A methionine on a loop stands out at this site on the target, a PARP-type domain-containing protein, and several side chains of a 90-residue helical minibinder gather around it. All structures and changes in binding described here come from computation, not measurement.

Target sequence: MAESSDRLYRAECAKSGRASCKKCGESIPRDSLRMAFMVQSPMCQGKVPHWYHFSCLWKVGHSIRQPGIEVDGFSELRWDDQQKVKKAAEAGGSHPPLPCCQLL

Starting binder: ESYRERLARYFKEVFLREKREFLRLLKKYPDMDEDLKTEWTNALEGMYIQYMIVKNAKGGDVDLEEARARFEEHAAKVEAHRAELLRLNQ

The predicted pose of the binder on its target:
Amino acid sequence: MAESSDRLYRAECAKSGRASCKKCGESIPRDSLRMAFMVQSPMCQGKVPHWYHFSCLWKVGHSIRQPGIEVDGFSELRWDDQQKVKKAAEAGGSHPPLPCCQLL
Amino acid sequence: ESYRERLARYFKEVFLREKREFLRLLKKYPDMDEDLKTEWTNALEGMYIQYMIVKNAKGGDVDLEEARARFEEHAAKVEAHRAELLRLNQ
């Protein structure tokens, strides 16, 4: 397996159409912006990406405060994609003062 | 030997065989597509998880037939990934 960084997240444009989103199960189109949660694999040394559609990552409750630091591959994204990630991170991390647990 | 124990032994044997074959093919095809590697690894993980669930089950706390169905679903994905690798390298 290829070496991976110690960051918990990765972003890139999809290198193929073979990856399946861990939230919805559908394939992630080639060349689309995708995000991974990096998980330690019991099968090998190192982390294996759990890929998500860009929009699906945020729906599973992940929070990223500083994408430039926390997201591997962020600096290699196109400018437009960098802005999408920053805005999504702000929306996911900057919700109203009523967190989900207070909405009982 | 109980059904649960026979099933766990079967899962273990199939998982180890498929893992060994995957590792062999990784060496044989060093340029294997990274997404194919990832999806194949995830399917093997799914098989291992079902093995662990059945191995650690106690007194009917696990639906063994559902675990078998999930294991077989993951194993079918492994077979499909192997077939795709071979197709790409014809």
């Amino acid at each position: 397996m290829a070496e991976s960084s110690d960051r918990l997240y990765r972003a890139e444009c999809a290198k193929s159409g073979r990856a399946s989103c861990k939230k919805c199960g559908e394939s992630i189109p080639r060349d689309s912006l995708r995000m991974a949660f990096m998980v330690q694999s019991p099968m090998c040394q190192g982390k294996v990406p759990h890929w998500y559609h860009f929009s699906c990552l945020w729906k599973v409750g992940h929070s990223i405060r500083q994408p430039g630091i926390e997201v591997d591959g962020f600096s290699e994204l196109r400018w437009d994609d960098q802005q999408k990630v920053k805005k999504a991170a702000e929306a996911g991390g900057s919700h109203p003062p009523l967190p989900c647990c207070q909405l009982l | 030997e109980s059904y649960r124990e026979r099933l766990a032994r079967y899962f273990k044997e199939v998982f180890l065989r498929e893992k060994r074959e995957f590792l062999r093919l990784l060496k044989k095809y060093p340029d294997m597509d990274e997404d194919l590697k990832t999806e194949w690894t995830n399917a093997l993980e799914g098989m291992y998880i079902q093995y662990m669930i059945v191995k650690n089950a106690k007194g009917g706390d696990v639906d063994l037939e559902e675990a078998r169905a999930r294991f077989e679903e993951h194993a079918a994905k492994v077979e499909a990934h192997r077939a795709e690798l071979l197709r790409l390298n014809q």

That methionine is target M43, and another target loop carries S16 and the positively charged R18. The binder's second helix reaches both loops. Target residues are always marked as such; all others are the binder's. Each mutant is made from, and compared with, the incumbent, the best design so far.

Problem: Tighter or looser binding after E45W?

Solution: Looser, by prediction. On helix 2, E45 rests against target P42, while tryptophan also reaches target V39 and S41. The broader contact does not pay, perhaps because this spot prefers a small or acidic side chain.

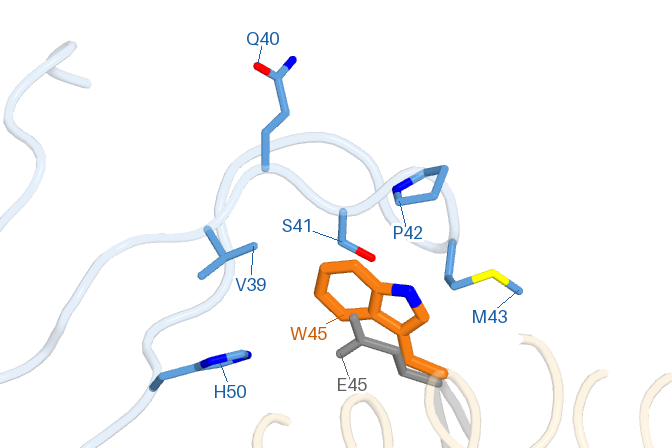
E45W beside target V39, S41 and P42, with the old side chain gray, the new one orange and the target's residues blue. Each close-up shows one of several predicted models, with close polar atoms joined by dashes; only those that persist from model to model count as bonds in the text.

Problem: Can D33N be made without losing binding?

Solution: No, predicted binding drops. Loop residue D33 forms a salt bridge with target R18. Asparagine keeps the shape and still touches the arginine, so the missing charge is the likely cost. A new contact between Y48 and target P42 does not compensate.

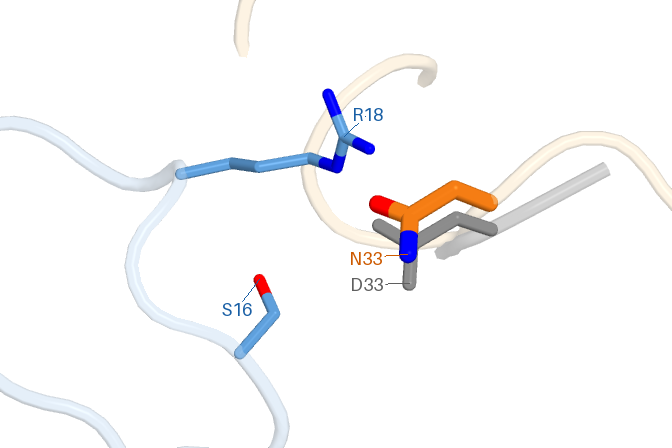
D33N near target S16 and R18.

Problem: Is D35L likely to hurt the interaction?

Solution: Yes, the predicted loss is large. D35, early in helix 2, hydrogen-bonds to the backbone and side chain of target S16 and pairs with the charge of target R34. Leucine can do none of this, and the mutant cannot be placed reliably on the target.

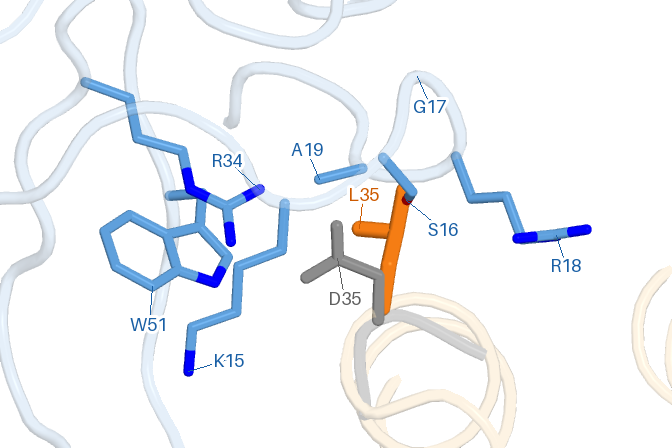
D35L laid onto the earlier pose, with target S16 and R34.

Problem: Would the T41N, E45W mutant bind better or worse than the incumbent?

Solution: Far worse, as computed. T41 on helix 2 lies against target M43 and V48, greasy neighbours that probably suit an amide poorly. E45W alone does less harm, suggesting that T41N adds to the damage, although the mutant's contacts are uncertain.

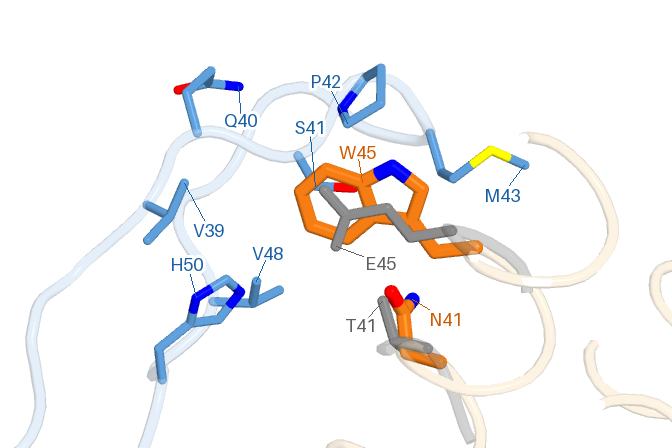
T41N and E45W with target P42, M43 and V48.

Problem: Tighter or looser binding after E39T with L88D?

Solution: Looser in the prediction. E39 on helix 2 touches target A19 and hydrogen-bonds to the backbone of target S20; the shorter threonine only grazes that loop. On helix 3, D88 gains a salt bridge to target R18, which leucine hardly reaches, while E45 leaves target P42. The losses appear to outweigh the gain, but neither mutation is tested alone.

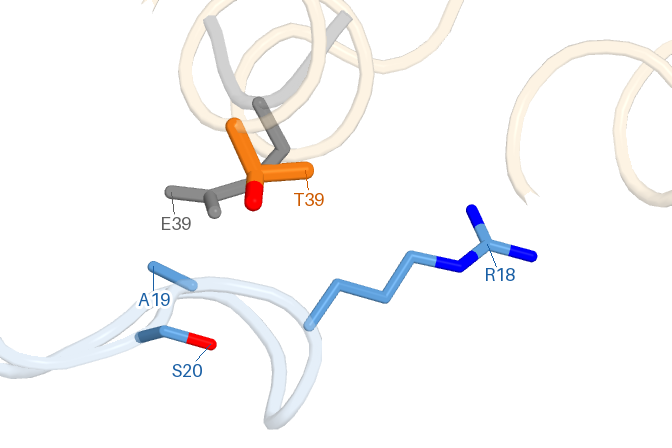
E39T beside target R18, A19 and S20.

Problem: Can D35Y be ordered without worry about binding?

Solution: No, binding is expected to fall sharply, and no trustworthy pose emerges. Tyrosine offers a hydroxyl, but its large neutral ring presumably cannot reproduce aspartate's bonds to target S16 and R34.

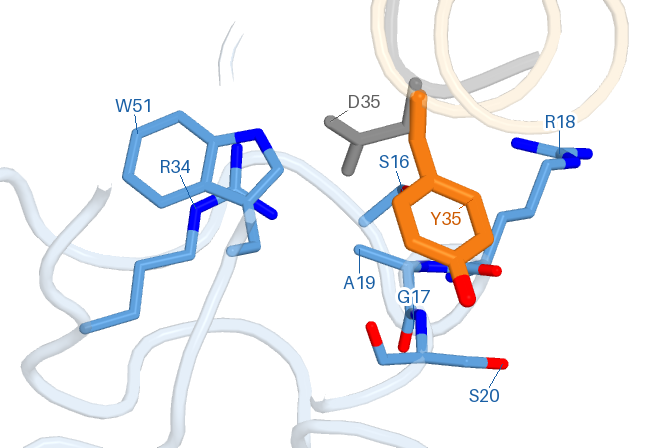
D35Y overlaid on the earlier pose, near target S16, R34 and W51.

Problem: Is D33W likely to harm the interaction?

Solution: Yes, predicted binding weakens. Tryptophan gives up the salt bridge to target R18, and the binder's placement becomes uncertain. As with D33N, the lost negative charge is a plausible cause.

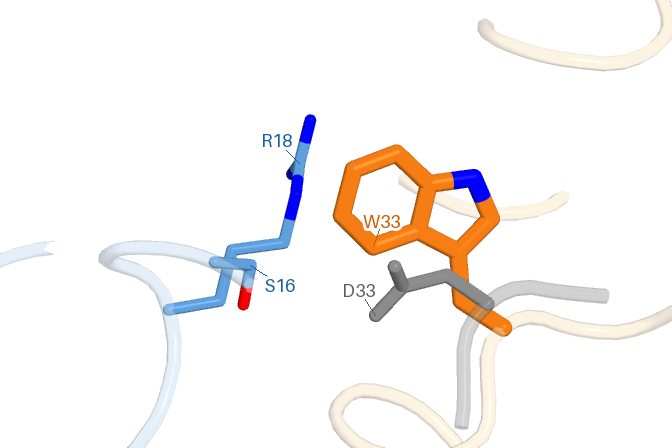
D33W with target S16 and R18.

Problem: Would E39K bind better or worse than the incumbent?

Solution: Much worse, by prediction, with no dependable pose. Lysine cannot accept the hydrogen bond that glutamate takes from the backbone of target S20, and it may be repelled by a region already carrying target R18 and K22.

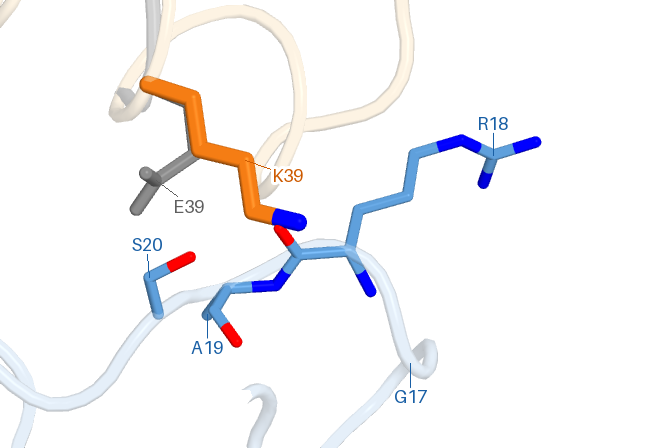
E39K set on the earlier pose, beside target R18, A19 and S20.

Problem: Tighter or looser binding after E39L with E45R?

Solution: Far looser, as modelled. The glutamates facing target S20 and P42 become a hydrocarbon and a long positive side chain. Losing acids against this basic site may matter, but the new contacts are unresolved and the blame cannot be divided.

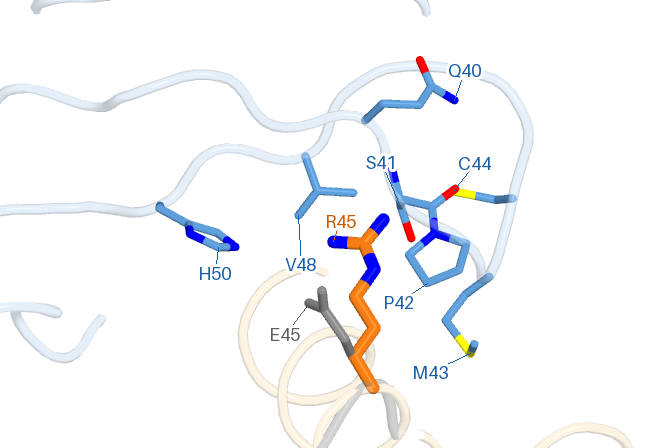
E45R laid onto the earlier pose, near target S41, P42 and H50.

Problem: Can D35L and E84Q be combined without losing binding?

Solution: No, computed binding drops steeply, leaving no reliable pose. E84Q removes the charge that ties helix 3 to target R18, while D35L forfeits the bonds to target S16 and R34. D35L is already very damaging alone, so this says little about E84Q.

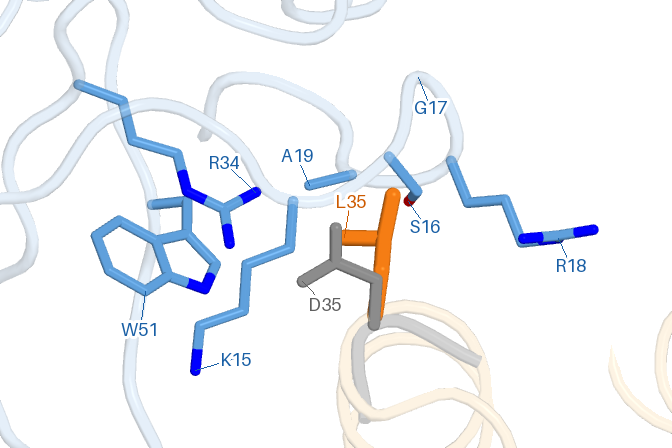
D35L overlaid on the earlier pose, with target S16, R18 and R34.

Problem: Is T38M likely to hurt the interaction?

Solution: Yes, severely, according to the prediction. T38 on helix 2 sits against P49 in a target strand. Methionine may be too long for that space, though the mutant's pose is too uncertain to confirm a clash.

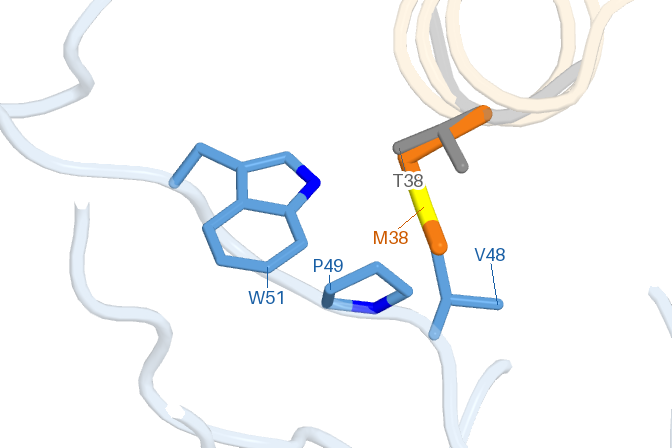
T38M set on the earlier pose, with target V48, P49 and W51.

Problem: Would the D33E, Y48L mutant bind better or worse than the incumbent?

Solution: Better, by prediction, and it replaces the starting design as incumbent. E33 retains the salt bridge to target R18, against which D35 now rests. On helix 2, position 48 trades tyrosine's contact with target M43 for leucine's with target P42, a reasonable nonpolar match. Both mutations carry forward, and neither can claim the credit alone.

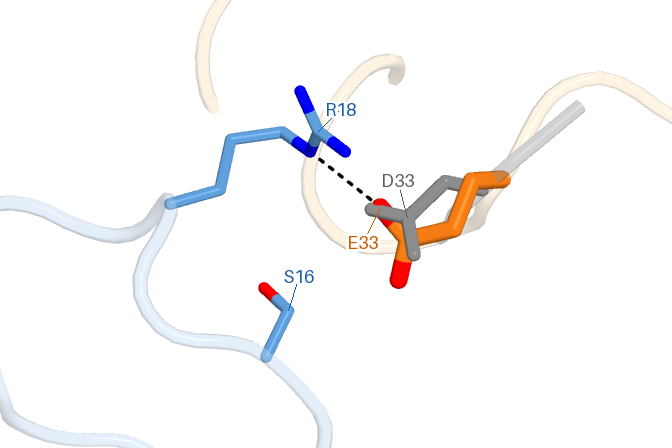
D33E beside target S16 and R18.

Problem: Tighter or looser binding after D35N with L48W?

Solution: Much looser, as computed, and without a credible pose. Asparagine could still hydrogen-bond to target S16 but lacks the charge for target R34, while tryptophan may crowd target P42. Either mutation, or both, could be responsible.

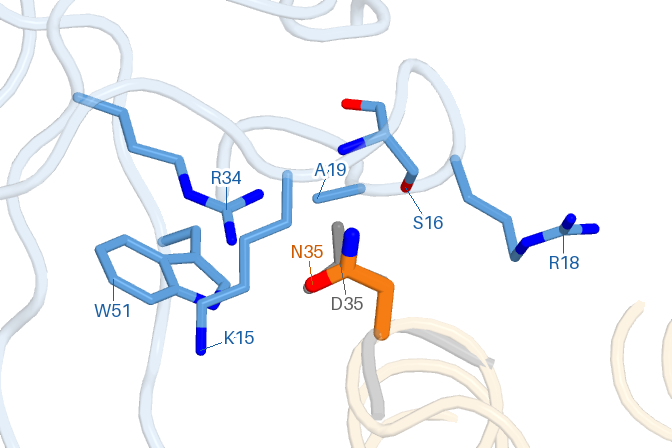
D35N laid onto the earlier pose, near target S16 and R34.

Problem: Can L88Y be made without sacrificing binding?

Solution: No, binding is predicted to decline. Leucine only brushes target R18, and tyrosine finds no lasting contact with the target. The contacts do not explain this loss.

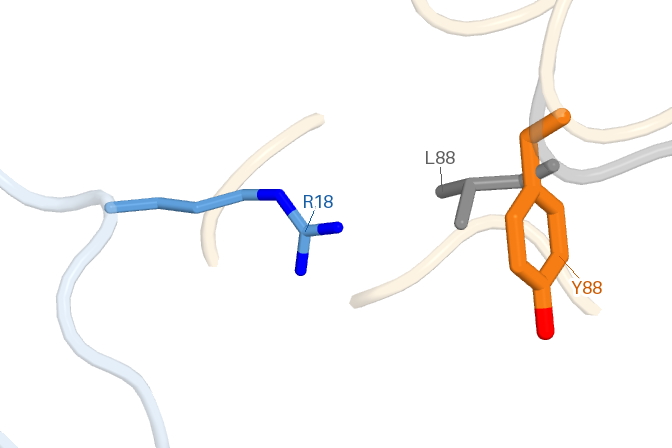
L88Y with target R18.

Problem: Is E45D likely to hurt the interaction?

Solution: No, it is predicted to help, and D45 joins the incumbent. Glutamate here touches target P42 and hydrogen-bonds to target H50. Aspartate stays against the proline but bonds instead to target S41 and the backbone of target M43, so the shorter acid seems better matched to this loop. Elsewhere, F22 gains contact with target M43, while D35 parts from target R18 and T41 from target V48.

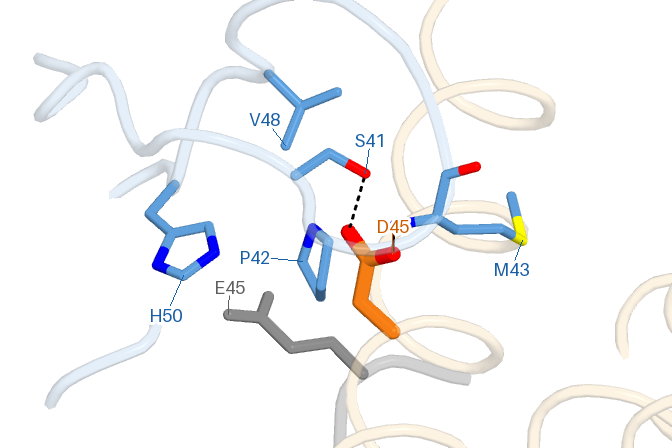
E45D among target S41, P42, M43 and H50.

Problem: Would N42I bind better or worse than the incumbent?

Solution: Better in the prediction, so I42 is kept. N42 on helix 2 touches target K22 and hydrogen-bonds to the backbone of target P49. Isoleucine surrenders that bond but nestles against target K22, V48 and H50, and E39 gains a salt bridge to target K22. The added packing and charge pairing apparently repay the lost bond.

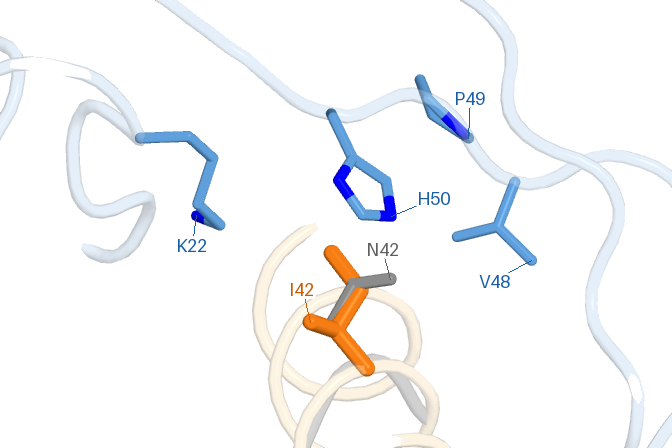
N42I with target K22, V48, P49 and H50.

Problem: Tighter or looser binding after L44P?

Solution: Far looser, by prediction, with no settled pose. L44 leans on target M43 from within helix 2. Proline has less reach and no backbone amide hydrogen, so it probably distorts the helix bearing most of the interface.

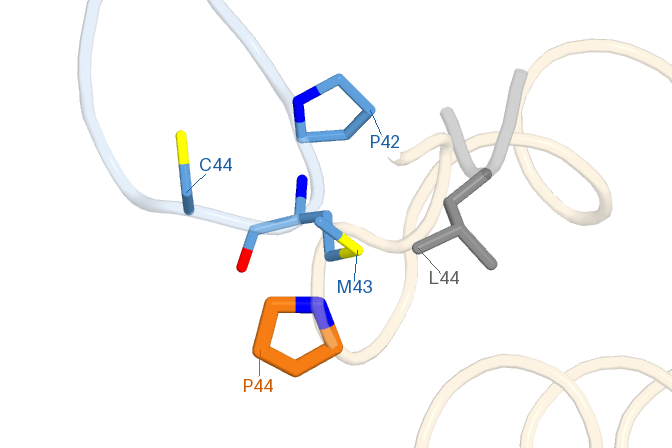
L44P overlaid on the earlier pose, beside target P42, M43 and C44.

Problem: Can E84W be ordered without worry about losing binding?

Solution: Yes, predicted binding holds about steady, though the incumbent stays. Tryptophan lies against target R18 in place of glutamate's salt bridge, and E33 also loses its bridge to that arginine. Contact between ring and arginine may offset these losses.

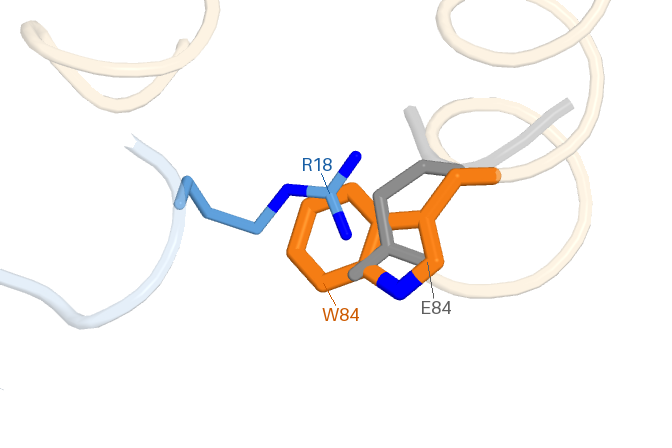
E84W beside target R18.

Problem: Is F15L likely to harm the interaction?

Solution: No, the computed interaction stays about the same, and the incumbent keeps F15. This helix 1 ring presses on target M43, which leucine scarcely reaches. F22 and T41 also leave that methionine and I42 leaves target V48, while D45 gains packing against target M43. These shifts do not readily explain the even result.

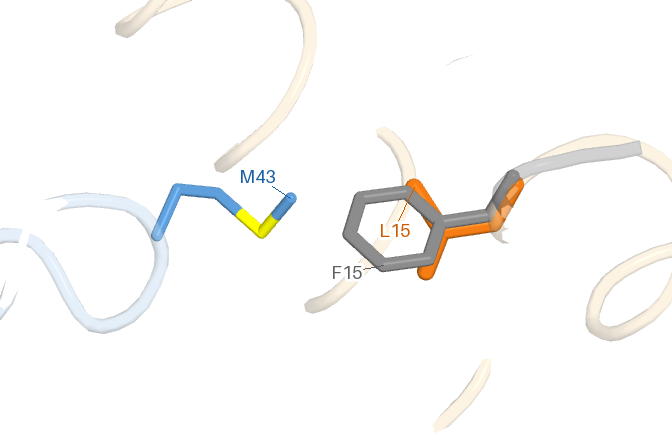
F15L beside target M43.

The best design overall carries D33E, N42I, E45D and Y48L. It is predicted to bind far better than the start, with a confidently modelled interface.

Final binder: ESYRERLARYFKEVFLREKREFLRLLKKYPDMEEDLKTEWTIALDGMLIQYMIVKNAKGGDVDLEEARARFEEHAAKVEAHRAELLRLNQ

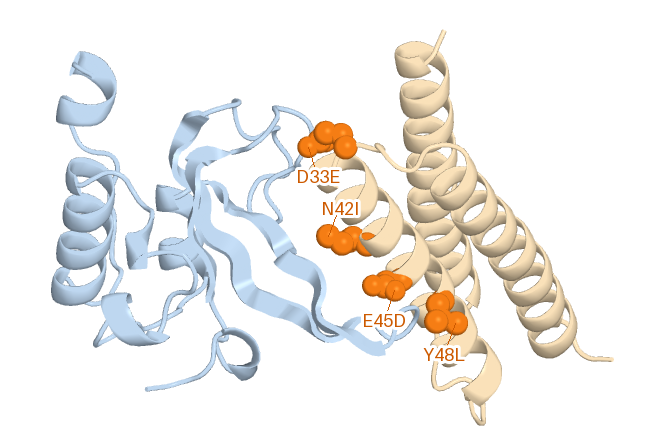
The final complex, with the target pale blue, the binder pale orange and side chains that differ from the start as orange spheres.

The predictions favor acids facing the target's basic residues. The clearest case is aspartate at 35, for target S16 and R34, followed by glutamate at 39 near target A19 and K22, and an acid at 33 for target R18. E34 also pairs with target K15, though it is never varied. Position 84 accepts either glutamate or tryptophan.

Along the rest of helix 2, they favor closely fitting side chains: threonine at 38 against target P49, isoleucine at 42 against target V48 and H50, and aspartate at 45 bonding to target S41 and the adjoining loop's backbone. T41, L44 and L48 surround target M43 with help from helix 1, where position 15 tolerates leucine. The predictions argue against removing the charge at 33, 35 or 39, putting bulky residues at 38 or 45, and placing proline within helix 2.